# A nanobody against a LuxR C-terminal-related transcriptional regulator

The target was a LuxR C-terminal-related transcriptional regulator from unclassified Streptomyces, and the sequence used may be only one domain of it. Proteins of this family typically bind DNA through a helix-turn-helix domain.

Target sequence: MTSQTTALMTDRARVIIEHLARGDLRKETARILGIAESSLYREIATTCRKLDIPVRTAAAVNTALSKQLITLPPGEPVDLTKAQIDVLRLIAAGRGTSEIAAMYGIAPDTVRYHVGRIRKALGARHRAHAVALGWQRGILGPSEKPPSSSAPAAPPAG

The starting binder was a nanobody, a single antibody domain that meets its target mainly through three loops, CDR1, CDR2 and CDR3. Residues are numbered sequentially along each chain, not by an antibody scheme.

Starting nanobody: QVQLVESGGGLVQAGGSLRLSCAASGSTVSFNYMGWYRQAPGKERELVAAILAVDDSTYYADSVKGRFTISRDNAKNTVYLQMNSLKPEDTAVYYCAAIDASTARTYWGQGTQVTVSS

All structures and binding effects described here were computed; none was measured in a laboratory.

In the starting model, the nanobody sat over a proline-rich target loop (P73 to V78), the helix end at W135 to R137, and the loop that follows, G138 to K145. Binder Y33 in CDR1 lay against target P74, G75, P77, R137 and G138, and its side chain hydrogen-bonded to the backbone of G75. CDR2 added A50, L52 and Y59 against P74, while the side chain of S57 bonded to the backbone of L72. In CDR3, I99 rested on P77 and G138, the backbones of A101 and S102 bonded to R89, and A104 sat against I85 and I139.

Each mutant was compared with the reference, meaning the best design up to that point.

## CDR1: position 33

The first mutant carried a single swap, Y33N, in CDR1. It was predicted to diminish binding by a large margin, and the starting design stayed the reference. Y33 had touched five target residues, with its side chain bonded to the backbone of G75. The mutant could not be placed on the target with any confidence, so no new contacts can be read for N33. A likely reason is that asparagine has no aromatic ring to cover P74 and P77.

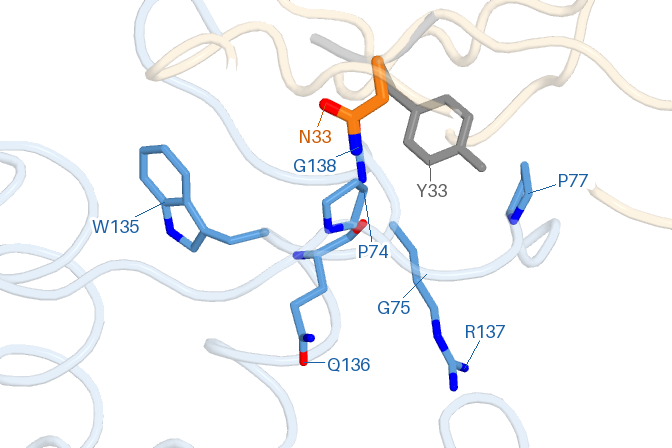
Close-up of Y33N laid onto the earlier design's pose, with target residues P74, G75, P77, W135, Q136, R137 and G138; old side chain gray, new one orange, target residues blue. Here and below, any dashes link polar atoms that lie close in one sampled model; the text follows the consensus of the predictions, so the two can differ.

## CDR3: positions 101 and 102

The next mutant tested S102D, near the tip of CDR3. The swap was favored by the calculation, and S102D was carried into the reference. Before and after, residue 102 used its backbone to hydrogen-bond to target R89, so the contacts alone do not explain the gain. Aspartate does bring a negative charge close to a positively charged arginine, which may have helped.

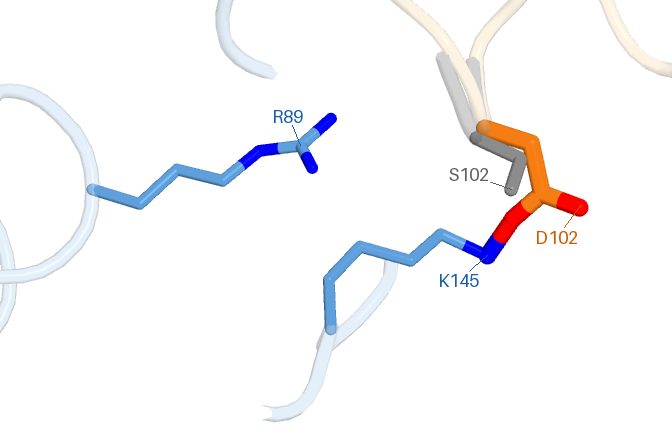
Close-up of S102D with target residues R89 and K145.

D102P then replaced that aspartate with proline. Predicted binding was weaker, and D102 was kept. The backbone bond to R89 survived here too, so the visible contact does not account for the drop. Loss of the negative charge is a possible cause, in keeping with the previous mutant.

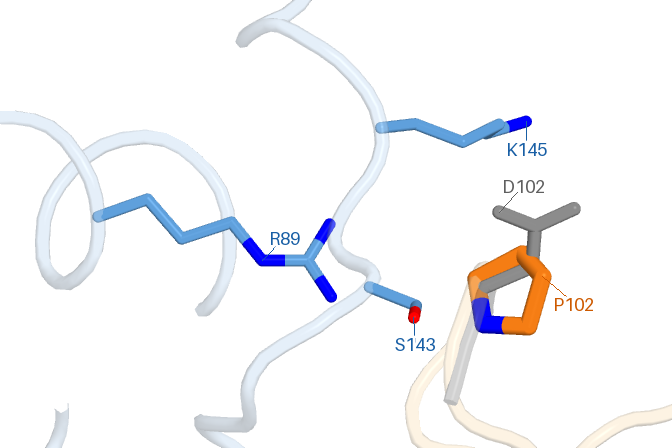
Close-up of D102P with target residues R89, S143 and K145.

One position earlier, A101G removed a methyl group. Computed binding was essentially unchanged, and the reference kept A101. The alanine had made only slight contact with R89 and S143. G101 showed backbone hydrogen bonds to R89 and to the backbone of E144, and N32 in CDR1 came to rest on G141. These extra contacts brought no predicted benefit, and nothing in the model says why.

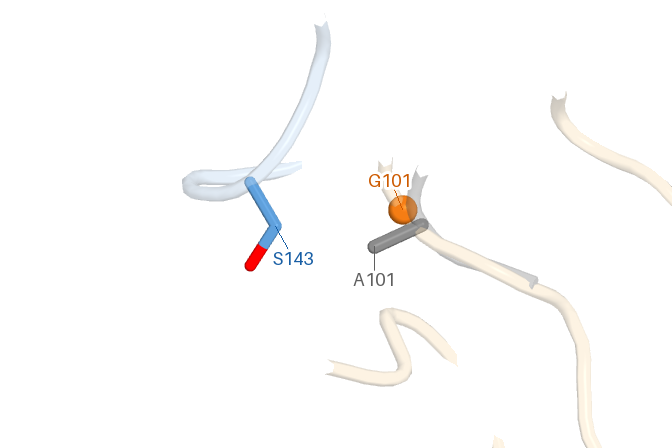
Close-up of A101G with target residue S143.

## CDR1, CDR2 and the end of CDR3

A four-swap mutant followed: Y33F in CDR1, L52N and T58S in CDR2, and T106S late in CDR3. Computed binding went down sharply, and none of the swaps was kept. In the reference, Y33 covered the proline loop and bonded to G75, L52 lay against P74 and Q136, and T58 and T106 made only light contact. The mutant had no reliable placement, so the damage cannot be assigned to one swap. Two of them gave up something clear, which may have contributed: F33 lacks the hydroxyl needed for the side-chain bond, and N52 is polar where leucine had met a proline.

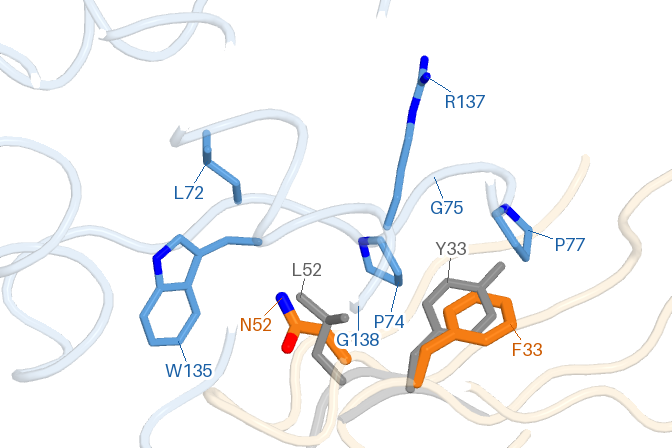
Close-up of Y33F and L52N laid onto the earlier design's pose, with target residues L72, P74, G75, P77, W135, R137 and G138.

The next mutant paired D55G in CDR2 with T106L in CDR3. Together they were predicted to boost binding, and both entered the reference. D55 had sat against target Q68, which G55 only brushed. Its neighbor V54 traded a backbone hydrogen bond to Q68 for side-chain packing on the same residue. L106 now lay firmly against P77, where threonine had scarcely reached. The larger nonpolar surface against a proline is a plausible source of the gain, though the two swaps were never separated.

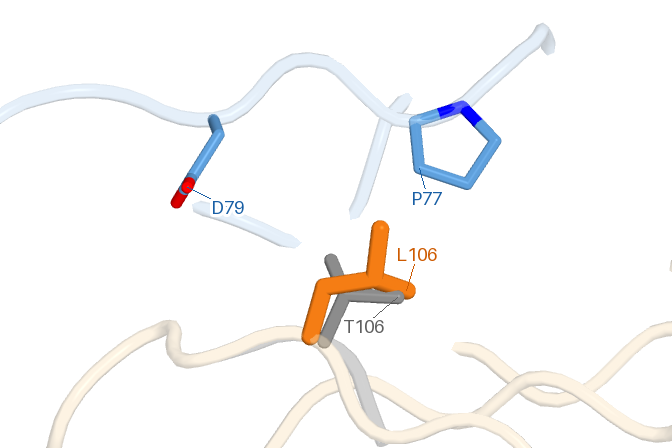
Close-up of T106L with target residues P77 and D79.

## CDR3: position 104, then 102 alongside CDR2

A104D changed a single CDR3 residue. It was computed to be strongly unfavorable, and A104 remained. The alanine had rested against two isoleucines, I85 and I139. No trustworthy placement was found for the mutant. The likely problem is a charged side chain introduced where the target surface is greasy.

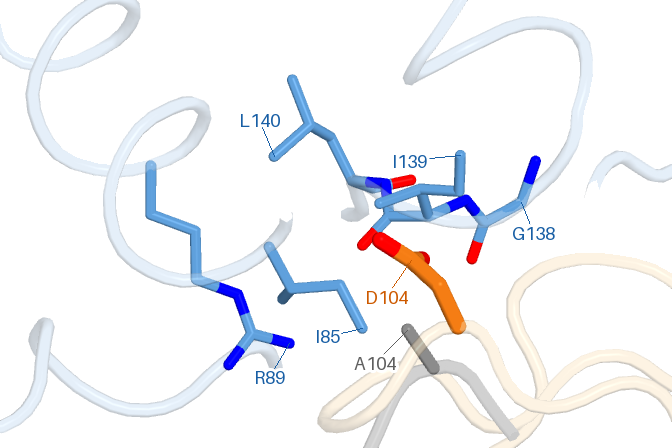
Close-up of A104D laid onto the earlier design's pose, with target residues I85, R89, G138, I139 and L140.

Another mutant carried G55D and D102S, returning both positions to their starting residues. This pair was disfavored by the calculation, and the reference was unchanged. D55 regained its contact with Q68, and V54 went back to a backbone hydrogen bond with Q68 in place of packing. At 102, the backbone bond to R89 persisted, but serine lost the contact that D102 had made with K145. Losing an acid beside a lysine could explain part of the drop, but the share owed to G55D is unknown.

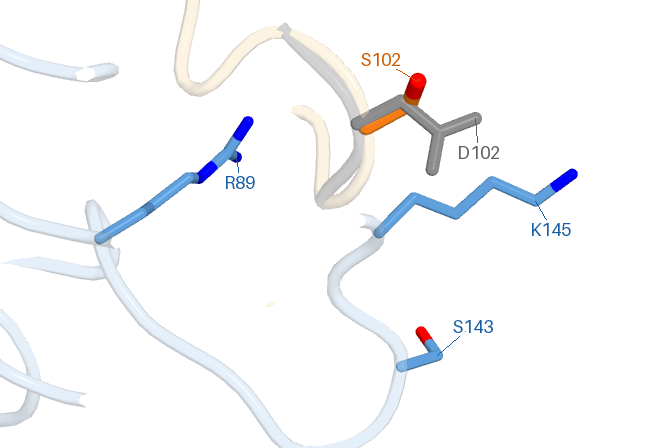
Close-up of D102S with target residues R89, S143 and K145.

## CDR2 and CDR3 together

Four swaps came next: L52F and S57P in CDR2, with I99R and A104S in CDR3. Predicted binding was much weaker, and all four were dropped. The reference had L52 on P74 and Q136, the S57 side chain bonded to the backbone of L72, I99 on P77 and G138, and A104 on I85 and I139. None of these could be followed into the mutant, whose placement was unreliable. Proline at 57 has no hydroxyl to replace serine's bond, which may be one cost among several.

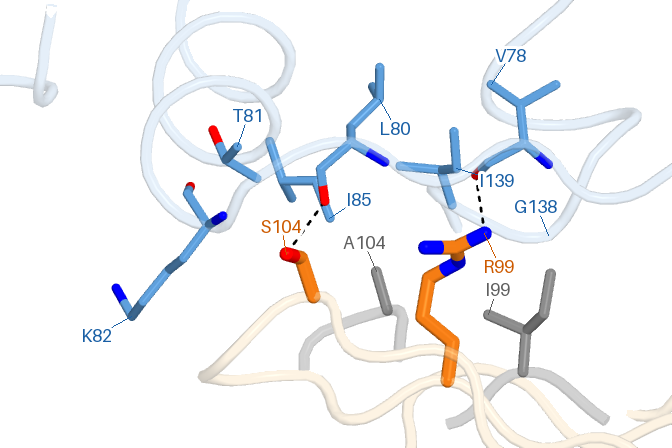
Close-up of I99R and A104S with target residues V78, L80, T81, K82, I85, G138 and I139.

A related mutant combined L52F, V54S and D56G in CDR2 with A104S in CDR3. It too was predicted to diminish binding by a wide margin, and the reference held. V54 had packed on Q68 and W135, while D56 had no steady contact with the target. Again the model gave no dependable placement. Serine offers less nonpolar surface than valine beside W135, a possible contributor, but L52F and A104S were present in both of these mutants and neither was tested alone.

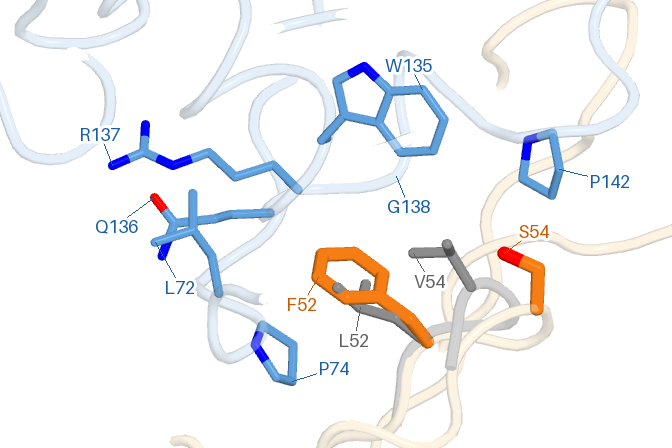
Close-up of L52F and V54S laid onto the earlier design's pose, with target residues L72, P74, W135, Q136, R137, G138 and P142.

## All three loops

The next mutant spread its swaps across the loops: N32K and Y33L in CDR1, Y59V in CDR2 and I99T in CDR3. The combination was computed to be highly unfavorable, and nothing was carried forward. This time the contacts could be read. L33 kept only R137, losing P74, G75, P77, G138 and the side-chain bond to G75. K32 still touched G138, along with L140 and G141, but N32's side-chain bonds to the backbones of G138 and L140 were gone. V59 stayed on P74, T99 kept G138 but not P77, and framework residue L47 let go of E76. The broad loss at 33 probably mattered, since leucine has neither ring nor hydroxyl, although the other swaps share the blame.

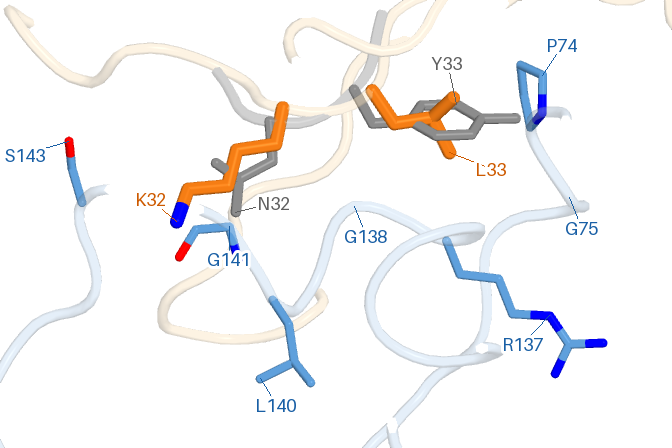
Close-up of Y33L and N32K with target residues P74, G75, R137, G138, L140, G141 and S143.

A50Y, I51S and S57D in CDR2 were then joined with D102E in CDR3. Computed binding went down by a large amount, and the reference stood. A50 had rested on P74, I51 had barely met it, S57 had bonded to the backbone of L72, and D102 had touched both R89 and K145. The mutant's placement could not be trusted. Tyrosine is far bulkier than alanine, so crowding at P74 is one possible cause, but the four effects cannot be told apart.

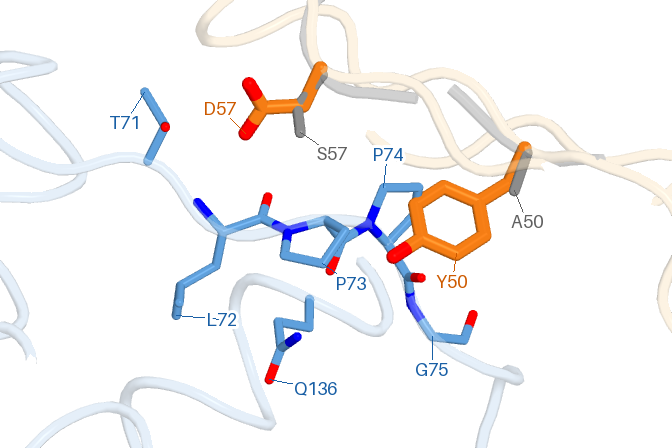
Close-up of A50Y and S57D laid onto the earlier design's pose, with target residues T71, L72, P73, P74, G75 and Q136.

Another four-swap mutant held S57T in CDR2 and I99R, A101G and D102P in CDR3. Predicted binding was stronger, and all four became part of the reference. T57 kept the side-chain bond to the backbone of L72. R99 gave up I99's contact with P77 but formed side-chain bonds to the backbones of V78 and R137 and lay against G138 and I139. G101 and P102 kept their backbone bonds to R89. P102 lost its side-chain contact with K145, formed a backbone-to-backbone bond there instead, and touched S143.

CDR1 shifted its contacts as well: S30 bonded to S143, and N32 exchanged its bond to L140 for one to the backbone of S143 while also meeting G141. Y33 lost its packing on G75 and G138. The new polar contacts of R99 may have driven much of the gain, but the set was tested only as a whole.

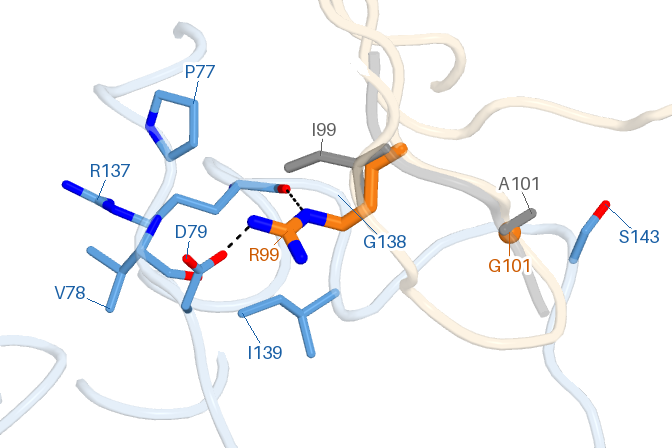
Close-up of I99R and A101G with target residues P77, V78, D79, R137, G138, I139 and S143.

## CDR3 and CDR1 beside the S143 loop

G101Y put a large aromatic residue at the CDR3 tip. The swap was predicted to diminish binding, and G101 stayed. Y101 packed on S143, and V54 picked up P142, but the backbone bond from 101 to R89 disappeared. So did the S30 bond to S143 and N32's contacts with G141 and S143. The bulk of tyrosine probably disturbed this closely fitted region.

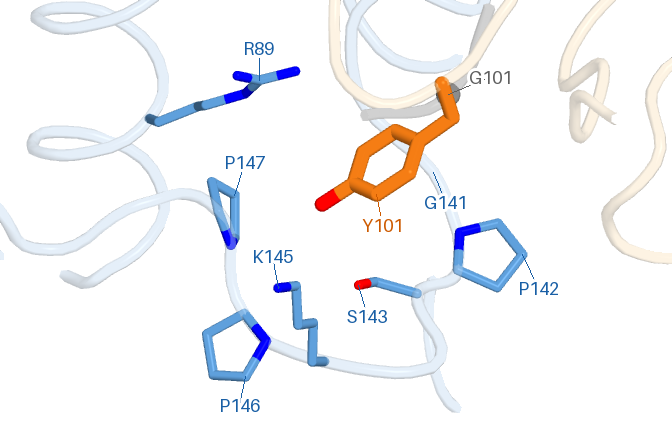
Close-up of G101Y with target residues R89, G141, P142, S143, K145, P146 and P147.

The following mutant repeated G101Y and added Y33R in CDR1. Binding was computed to fall much further below the reference, which was retained. R33 still bonded to the backbone of G75 and touched R137 and G138, but it lost P74 and P77. Y101 again met S143 without the bond to R89, and the S143 bonds from S30 and N32 were missing. Because G101Y alone gave a smaller drop, Y33R appears to have added harm of its own, perhaps by setting a positive charge beside R137.

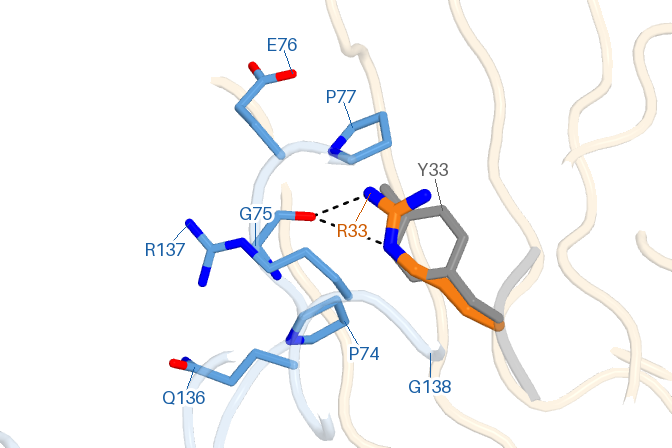
Close-up of Y33R with target residues P74, G75, E76, P77, Q136, R137 and G138.

## The best design

The best design was the one carrying D55G, S57T, I99R, A101G, S102P and T106L relative to the start. It was predicted to bind far better than the starting nanobody, with a confidently modelled interface.

Final nanobody: QVQLVESGGGLVQAGGSLRLSCAASGSTVSFNYMGWYRQAPGKERELVAAILAVGDTTYYADSVKGRFTISRDNAKNTVYLQMNSLKPEDTAVYYCAARDGPTARLYWGQGTQVTVSS

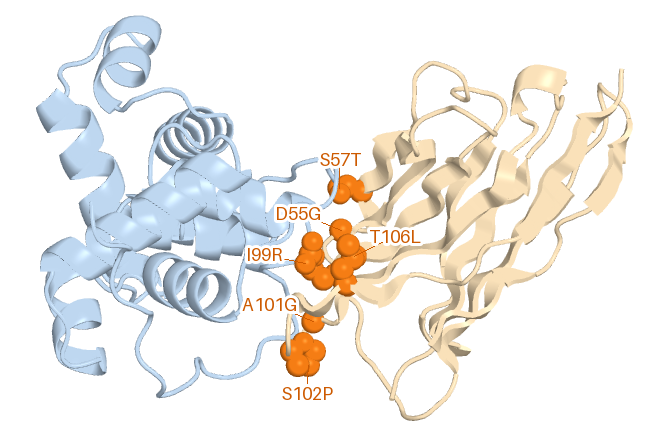
The whole final complex, with the target pale blue, the binder pale orange, and side chains that differ from the start shown as orange spheres.

## What this target wants from a binder

The predictions favored a tyrosine at 33 above all. Its ring covered P74 and P77 while its hydroxyl reached the backbone of G75. Asparagine alone was costly, and phenylalanine, leucine and arginine all appeared in mutants that fared far worse.

Around the same proline loop, CDR2 did best with modest, nonpolar residues at 50 and 52 and a small hydroxyl side chain, serine or threonine, at 57. The alternatives tried there failed only in groups, so the individual costs remain uncertain. Leucine at 106 suited P77, although its gain was shared with D55G.

Position 104 needed a small nonpolar residue against I85 and I139. Aspartate was clearly disfavored, while serine was seen only in crowded mutants. At 101, alanine and glycine were equivalent when compared directly, and tyrosine was worse.

Positions 99 and 102 depended on their surroundings. R99 belonged to one losing group and one winning group. At 102, aspartate beat both serine and proline in single swaps, yet proline was part of the winning set. For this surface, the predictions favored keeping Y33 and A104, keeping 101 small, and testing changes at 99 and 102 together with their neighbors.